# Varying a helical minibinder against a Bacteroidales VOC domain-containing protein

The binder covers a patch of strands and adjoining loops on a VOC domain-containing protein from Bacteroidales. Phenylalanine, methionine and cysteine side chains make part of this surface hydrophobic, and beside them lie threonines and a run of glutamates.

Target sequence: MKKFIAFFEIPTVDFHRAVDFYETVFGVQLPVFECEEEKMACFTEEGETVGAIFHAPDYLPSEKGVIISFNCEDIDQTLEKVLRKGGKIMMPKTKIEVEGRGWFALFADSEGNRVGLYADK

The binder is an 81-residue miniprotein that meets this surface with its second and third helices.

Starting sequence: PTFQDLRNIADDIARDIKQYQGNLDALRELAMQIFVTLNETYMLDQASDAPDDKRQAAEIMANLRALHKEARKYAQELKAQ

Backbone model:
Amino acid sequence: MKKFIAFFEIPTVDFHRAVDFYETVFGVQLPVFECEEEKMACFTEEGETVGAIFHAPDYLPSEKGVIISFNCEDIDQTLEKVLRKGGKIMMPKTKIEVEGRGWFALFADSEGNRVGLYADK
Amino acid sequence: PTFQDLRNIADDIARDIKQYQGNLDALRELAMQIFVTLNETYMLDQASDAPDDKRQAAEIMANLRALHKEARKYAQELKAQ
Repeated sequence: MKKFIAFFEIPTVDFHRAVDFYETVFGVQLPVFECEEEKMACFTEEGETVGAIFHAPDYLPSEKGVIISFNCEDIDQTLEKVLRKGGKIMMPKTKIEVEGRGWFALFADSEGNRVGLYADK
Repeated sequence: PTFQDLRNIADDIARDIKQYQGNLDALRELAMQIFVTLNETYMLDQASDAPDDKRQAAEIMANLRALHKEARKYAQELKAQ
């Protein structure tokens, strides 16, 4: 059964800075593909390409765009890595006040995109 | 996917690049599909140490990179108009 979200893209100004940011912050390896001025680093889940960090002329980051939220095991630890890699905390670890829900945070990545975090605790 | 599936996808992209060479948005989408296909080819390459699989992956990736260059050429020509 196909997943509802087929593919997401995160724009970058400095492609390699962005790849380093996401690899460090989330502890993942992102295969990189470069075709002259266009570049992509792919997120894979369970053998499927689910999204990418992308660089192309005219494809610019925004702090007011769509927010992609990532799961993580420890929001505070993840936010510490965000700061270390040139991002900014926009909303610190915050409890979702609904029974059975976890915690949320918002940060700006190294490129200025607004990104969410979710964790069960 | 199999290597043959990836070749078929590349053939489809090649035809679409010719068909849509006058449409910047279509060329951007095709360039994105090229990168997705590059990643799928990479994953098959990483899953095997067989020399024939490595050769097939390298050939497909080289073709995809050439297709990207072609798509970019058309896009640059449109922007220069």

All structures and outcomes here are computed, not measured: effects on binding are estimated by assessing the interfaces of predicted complexes. Each step makes one replacement in the reference, the best design so far, which at first is the starting sequence. A replacement is carried forward only if it improves on the reference.

## Step 1: N39Q

N39Q, in helix 2 of the binder, is predicted to weaken binding. The asparagine rests against target F33 and C42 and hydrogen bonds to target T49. Glutamine carries the same amide one methylene farther out, which may spoil that fit, although the variant cannot be placed reliably enough to tell.

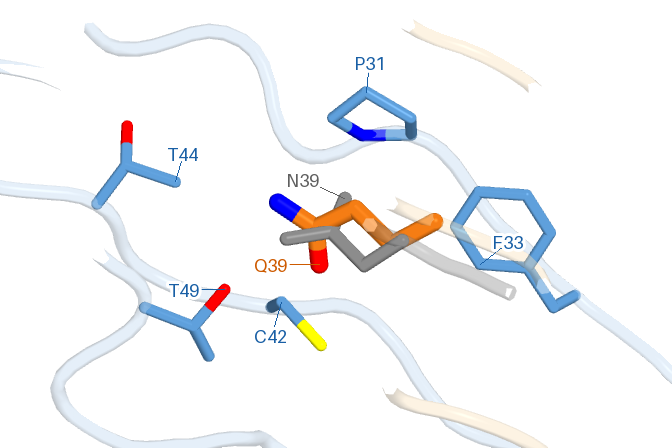
N39Q, with the old side chain in gray, the new one in orange, and target P31, F33, C42, T44 and T49 in blue. Only one of the repeated predictions is pictured each time, with dashes for its possible hydrogen bonds; only those that persist from model to model count as bonds in the text.

## Step 2: A31Y

A31Y, also in helix 2, is expected to reduce affinity sharply. The alanine only grazes target E38, and the model finds no dependable arrangement for the tyrosine variant. A rigid aromatic ring may be hard to accommodate beside this glutamate.

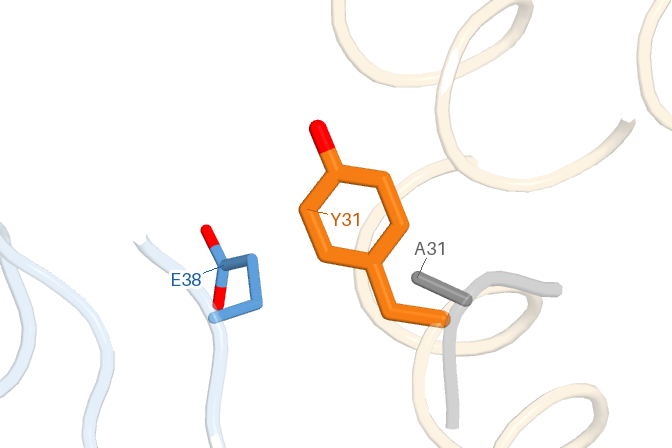
A31Y beside target E38.

## Step 3: Y42M

With Y42M in helix 2, the design is less likely to bind, by the model. The tyrosine lies against target P31 and F33, both good partners for an aromatic face. The variant's placement is uncertain, but a flexible methionine plausibly covers these rings less well.

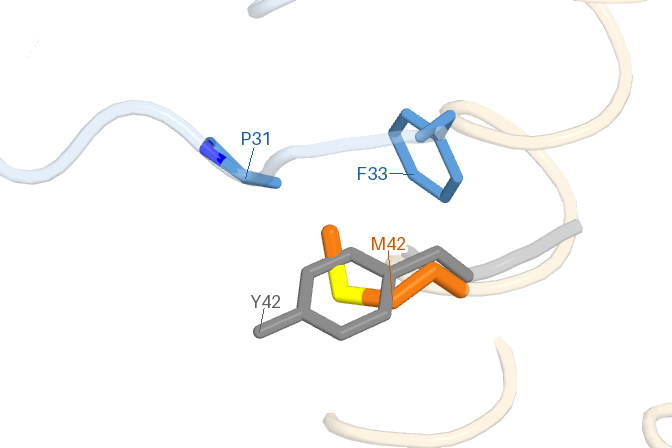
Y42M with target P31 and F33.

## Step 4: F35V

The F35V variant is expected to be a much weaker binder. From helix 2, the phenylalanine reaches target F33, C35, E38 and M40. No trustworthy complex emerges with valine, which is probably too short to span this largely hydrophobic patch.

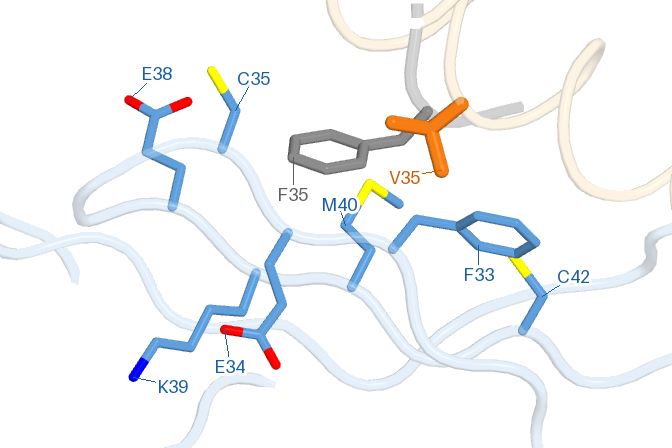
F35V among target residues including F33, C35, E38 and M40.

## Step 5: F35I

F35I is predicted to weaken binding greatly. Isoleucine is a carbon larger than valine, yet it too leaves the binding arrangement unresolved. Hydrophobicity alone seems insufficient to replace the ring against target F33 and M40, and both β-branched residues are also less favorable in a helix.

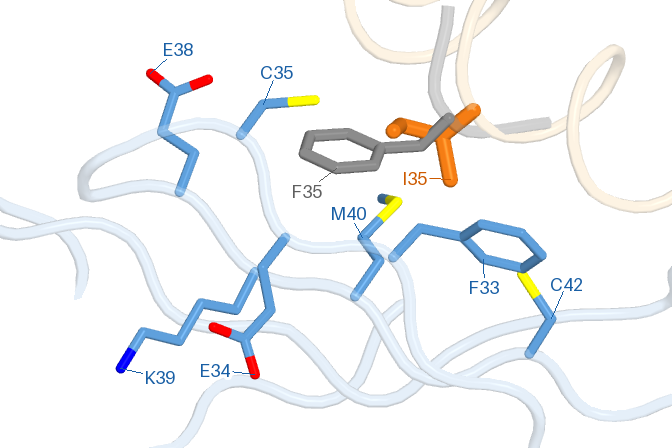
F35I and nearby target residues, including F33, C35 and M40.

## Step 6: L38M

L38M, in helix 2, is expected to enhance affinity. Leucine touches target F33, while methionine keeps that contact and extends to target C35. Its longer, unbranched chain probably follows the hydrophobic strand surface more closely. The L38M design becomes the reference.

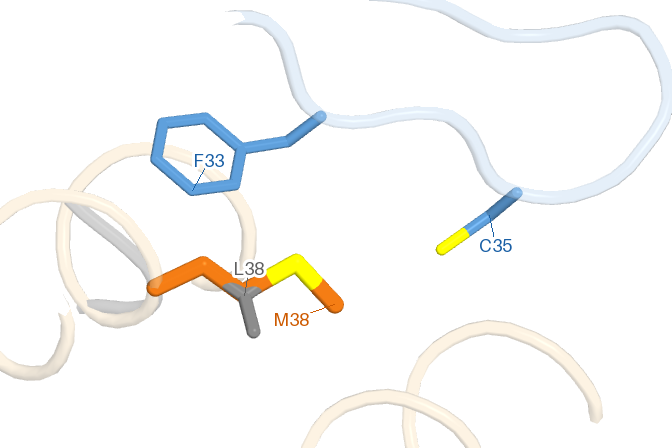
L38M with target F33 and C35.

## Step 7: F35Y

Added to the new reference, F35Y is predicted to weaken binding. The ring still meets target F33, C35 and M40, and the tyrosine hydrogen bonds to both the backbone and side chain of target E38. Elsewhere, binder K79 loses its salt bridge to target D58. The new bonds may not repay that loss and the cost of stripping water from a hydroxyl.

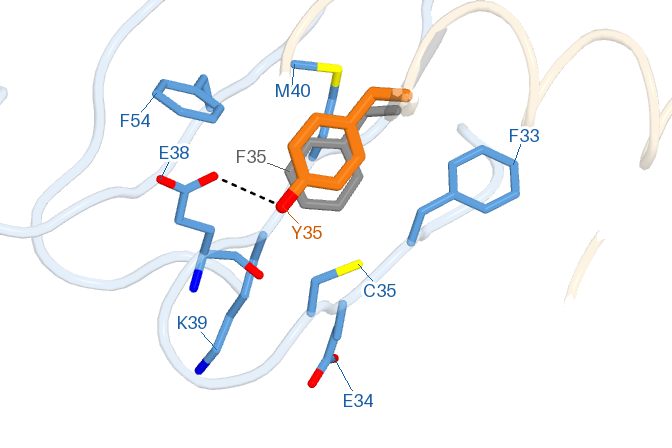
F35Y among target residues including F33, C35, E38, M40 and F54.

## Step 8: R65S

R65S, in helix 3, is expected to reduce affinity. Arginine donates a hydrogen bond to the backbone of target E34, whereas serine only brushes target C35. The shorter side chain gives up reach and favors a helix less, and this comparison cannot separate those effects.

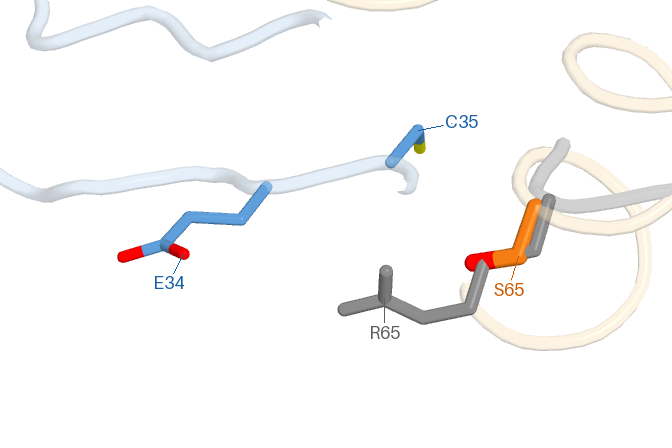
R65S near target E34 and C35.

## Step 9: N39M

The N39M variant is expected to be a weaker binder. Methionine lies against target P31, F33, C42 and T49, but cannot reproduce the asparagine's hydrogen bond to that threonine. Broader packing apparently does not compensate for a well-placed polar group.

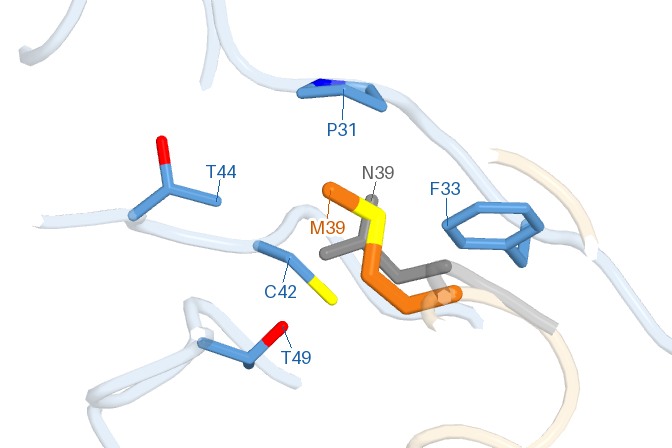
N39M with target P31, F33, C42, T44 and T49.

## Step 10: A75S

A75S, in helix 3, leaves predicted affinity about the same. Neither side chain makes lasting contact with the target, which probably explains the tolerance. Binder M32 gains a contact with target E9 without evident benefit, and the reference keeps alanine.

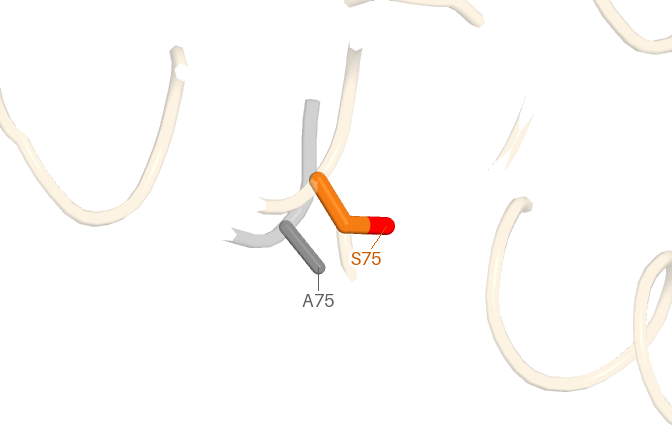
A75S, with no target residue near enough to be drawn.

## Step 11: R65E

With R65E, the design is about as likely to bind as the reference, by the model. The hydrogen bond to the backbone of target E34 disappears, and glutamate finds no stable partner. That bond therefore looks dispensable, and its loss alone is unlikely to explain the serine result. Arginine stays.

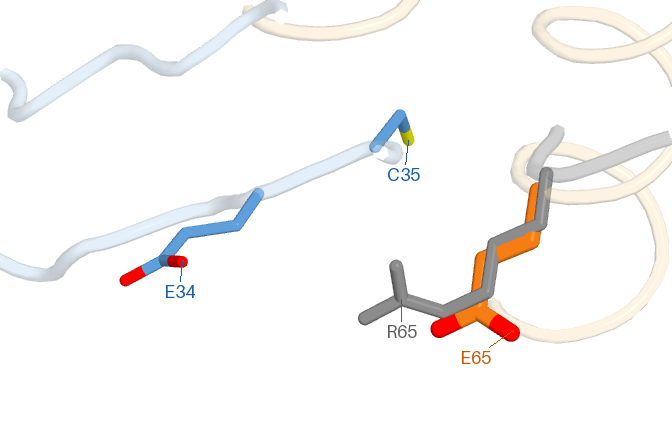
R65E near target E34 and C35.

## Step 12: R72K

R72K, in helix 3, is predicted to leave binding essentially unchanged. In the current reference, arginine leans on target E36. Lysine instead lies against target E38 and forms a salt bridge with it. The interactions along this acidic stretch seem to trade evenly, and the replacement is not kept.

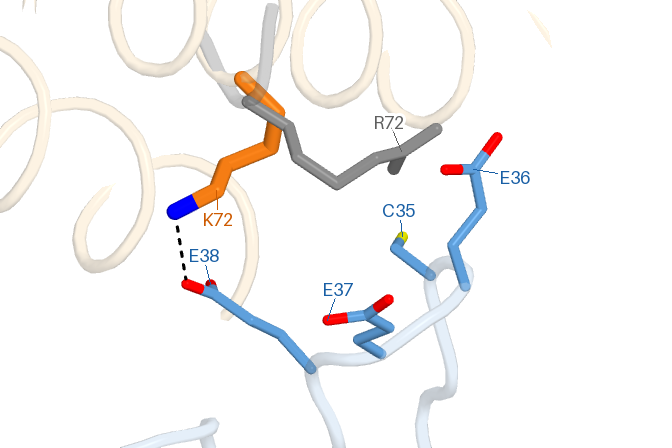
R72K alongside target C35, E36, E37 and E38.

## Step 13: N39E

N39E is expected to reduce affinity severely. The model cannot settle on a complex, so the cause must be inferred. Glutamate is longer than asparagine, lacks its hydrogen bond donor, and would bring a charge against target F33 and C42, where shedding water would be costly.

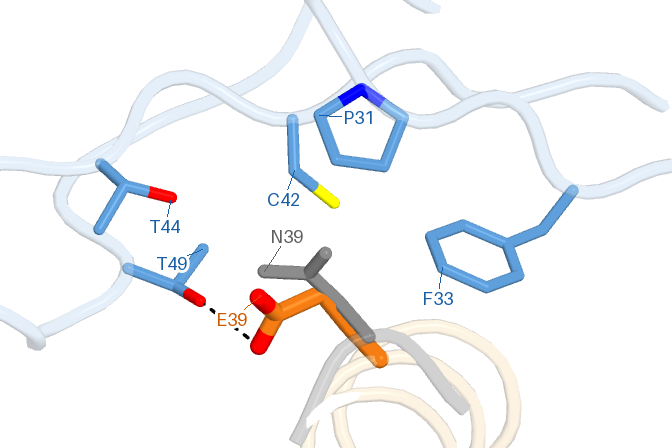
N39E with target P31, F33, C42, T44 and T49.

## Step 14: N39Q

N39Q, now tested alongside L38M, is again predicted to weaken binding. This time the contacts can be read: glutamine stays against target F33 and C42 but loses the hydrogen bond to target T49. Binder R28 and M32 gain contacts with target E9, apparently too little to compensate. This supports the idea that the amide's exact reach matters.

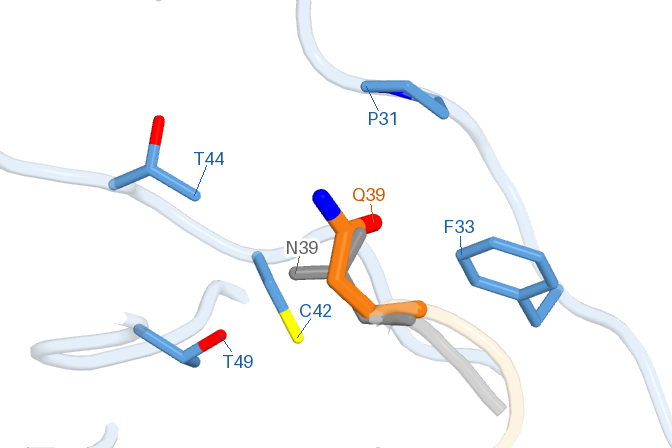
N39Q amid target P31, F33, C42, T44 and T49.

## Step 15: R65L

R65L makes the design far less likely to bind, by the model. Leucine's side chain cannot hydrogen bond to target E34, and the variant has no reliable placement. Since glutamate was tolerated without that bond, the contacts do not explain the drop. The position may prefer a long, charged side chain of either sign.

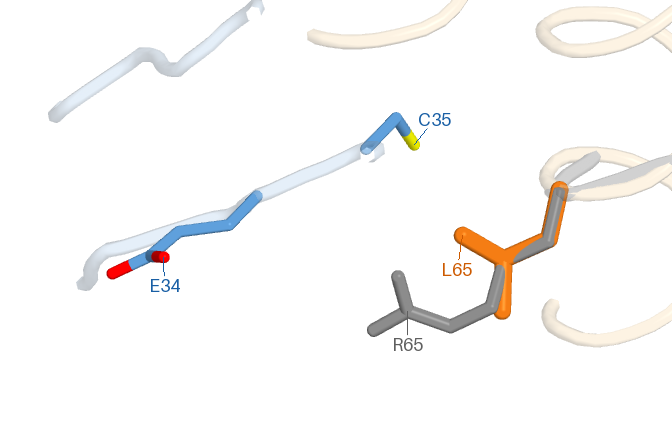
R65L laid onto the earlier design's pose, with target E34 and C35.

## Step 16: K79R

K79R, near the end of helix 3, is expected to have little effect on affinity. Both residues form a salt bridge with target D58, suggesting that either positive group serves. The reference retains lysine.

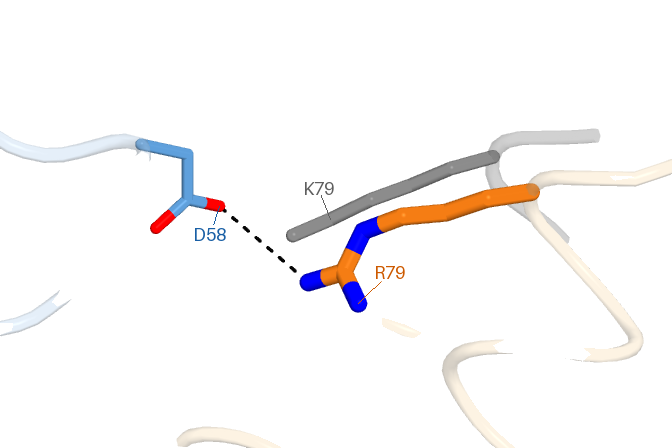
K79R beside target D58.

## Step 17: A31R

A31R is predicted to strengthen binding. Where alanine scarcely reached target E38, arginine lies along it and forms a salt bridge. Binder R28 also regains the salt bridge to target E9 seen in the starting design. Set against the tyrosine result, this suggests that a large residue fits here if it is flexible and complements the negative charge. L38M/A31R becomes the reference.

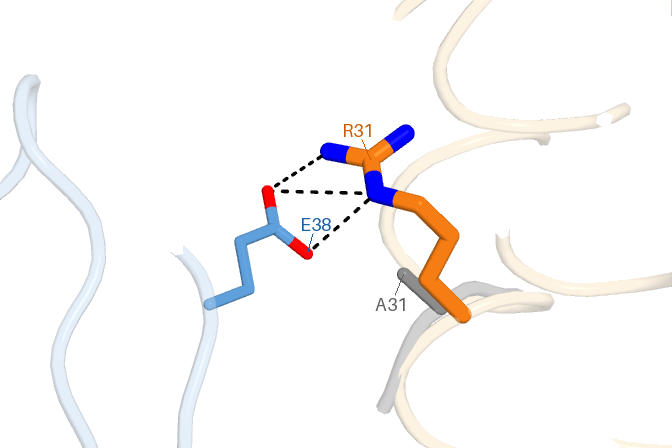
A31R beside target E38.

## Step 18: M32K

The M32K variant, altered in helix 2, is expected to bind about as well as the reference. Lysine preserves methionine's contact with target F7 and also touches target E9, though without a salt bridge. Its hydrocarbon stem probably stands in for methionine. The replacement is not carried forward.

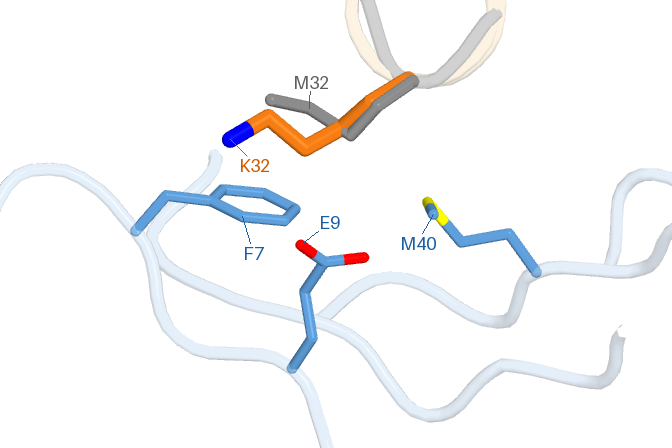
M32K with target F7, E9 and M40.

## Step 19: R72Y

R72Y is expected to enhance affinity. In this reference, arginine touches target E36 and forms salt bridges with target E36 and E37. Tyrosine instead rests against target E36 and E38 and hydrogen bonds to target E37. Elsewhere, binder M32 gains contacts with target E9, M40 and F54, while binder F35 loses touch with target K39. The benefit may come from the ring covering the glutamates' hydrocarbon stems, from closer seating of helix 2, or from both. The replacement is kept.

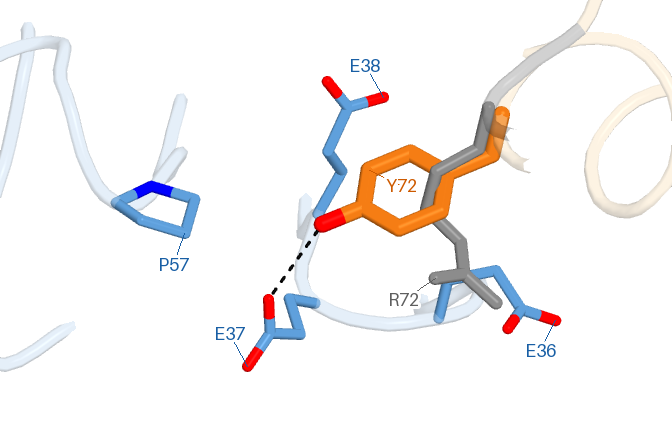
R72Y with target E36, E37, E38 and P57.

## What the target wants from a binder

The best design is A31R/L38M/R72Y, which is expected to be a much stronger binder than the start and has a confidently predicted interface.

Final sequence: PTFQDLRNIADDIARDIKQYQGNLDALRELRMQIFVTMNETYMLDQASDAPDDKRQAAEIMANLRALHKEAYKYAQELKAQ

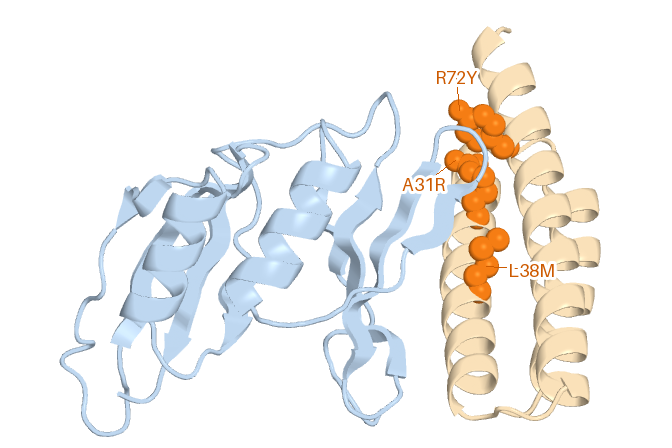
The whole final complex, with the target in pale blue, the binder in pale orange, and side chains that differ from the start as orange spheres.

The predictions favor a hydrophobic face on helix 2, seated around target F33. On the binder, this means phenylalanine at 35, methionine at 38 to reach target C35, and tyrosine at 42 against target P31. Within that face, position 39 favors asparagine, whose short amide hydrogen bonds to target T44 and T49 in the final model.

Along the target's acidic stretch, the predictions favor arginine at binder position 31, paired with target E38, and tyrosine at 72, which combines packing with a hydrogen bond. Binder R28 and H68 also engage target glutamates, but were never varied. There is more freedom at binder position 32, which accepts methionine or lysine, at 65, which accepts arginine or glutamate, and at 79, where lysine or arginine pairs with target D58.

The predictions disfavor tyrosine at binder position 31, β-branched residues or an added hydroxyl at 35, longer or acidic side chains at 39, methionine at 42, and serine or leucine at 65. Added contacts alone do not ensure better predicted binding: the length, shape and polarity of each side chain have to suit the surface beneath it.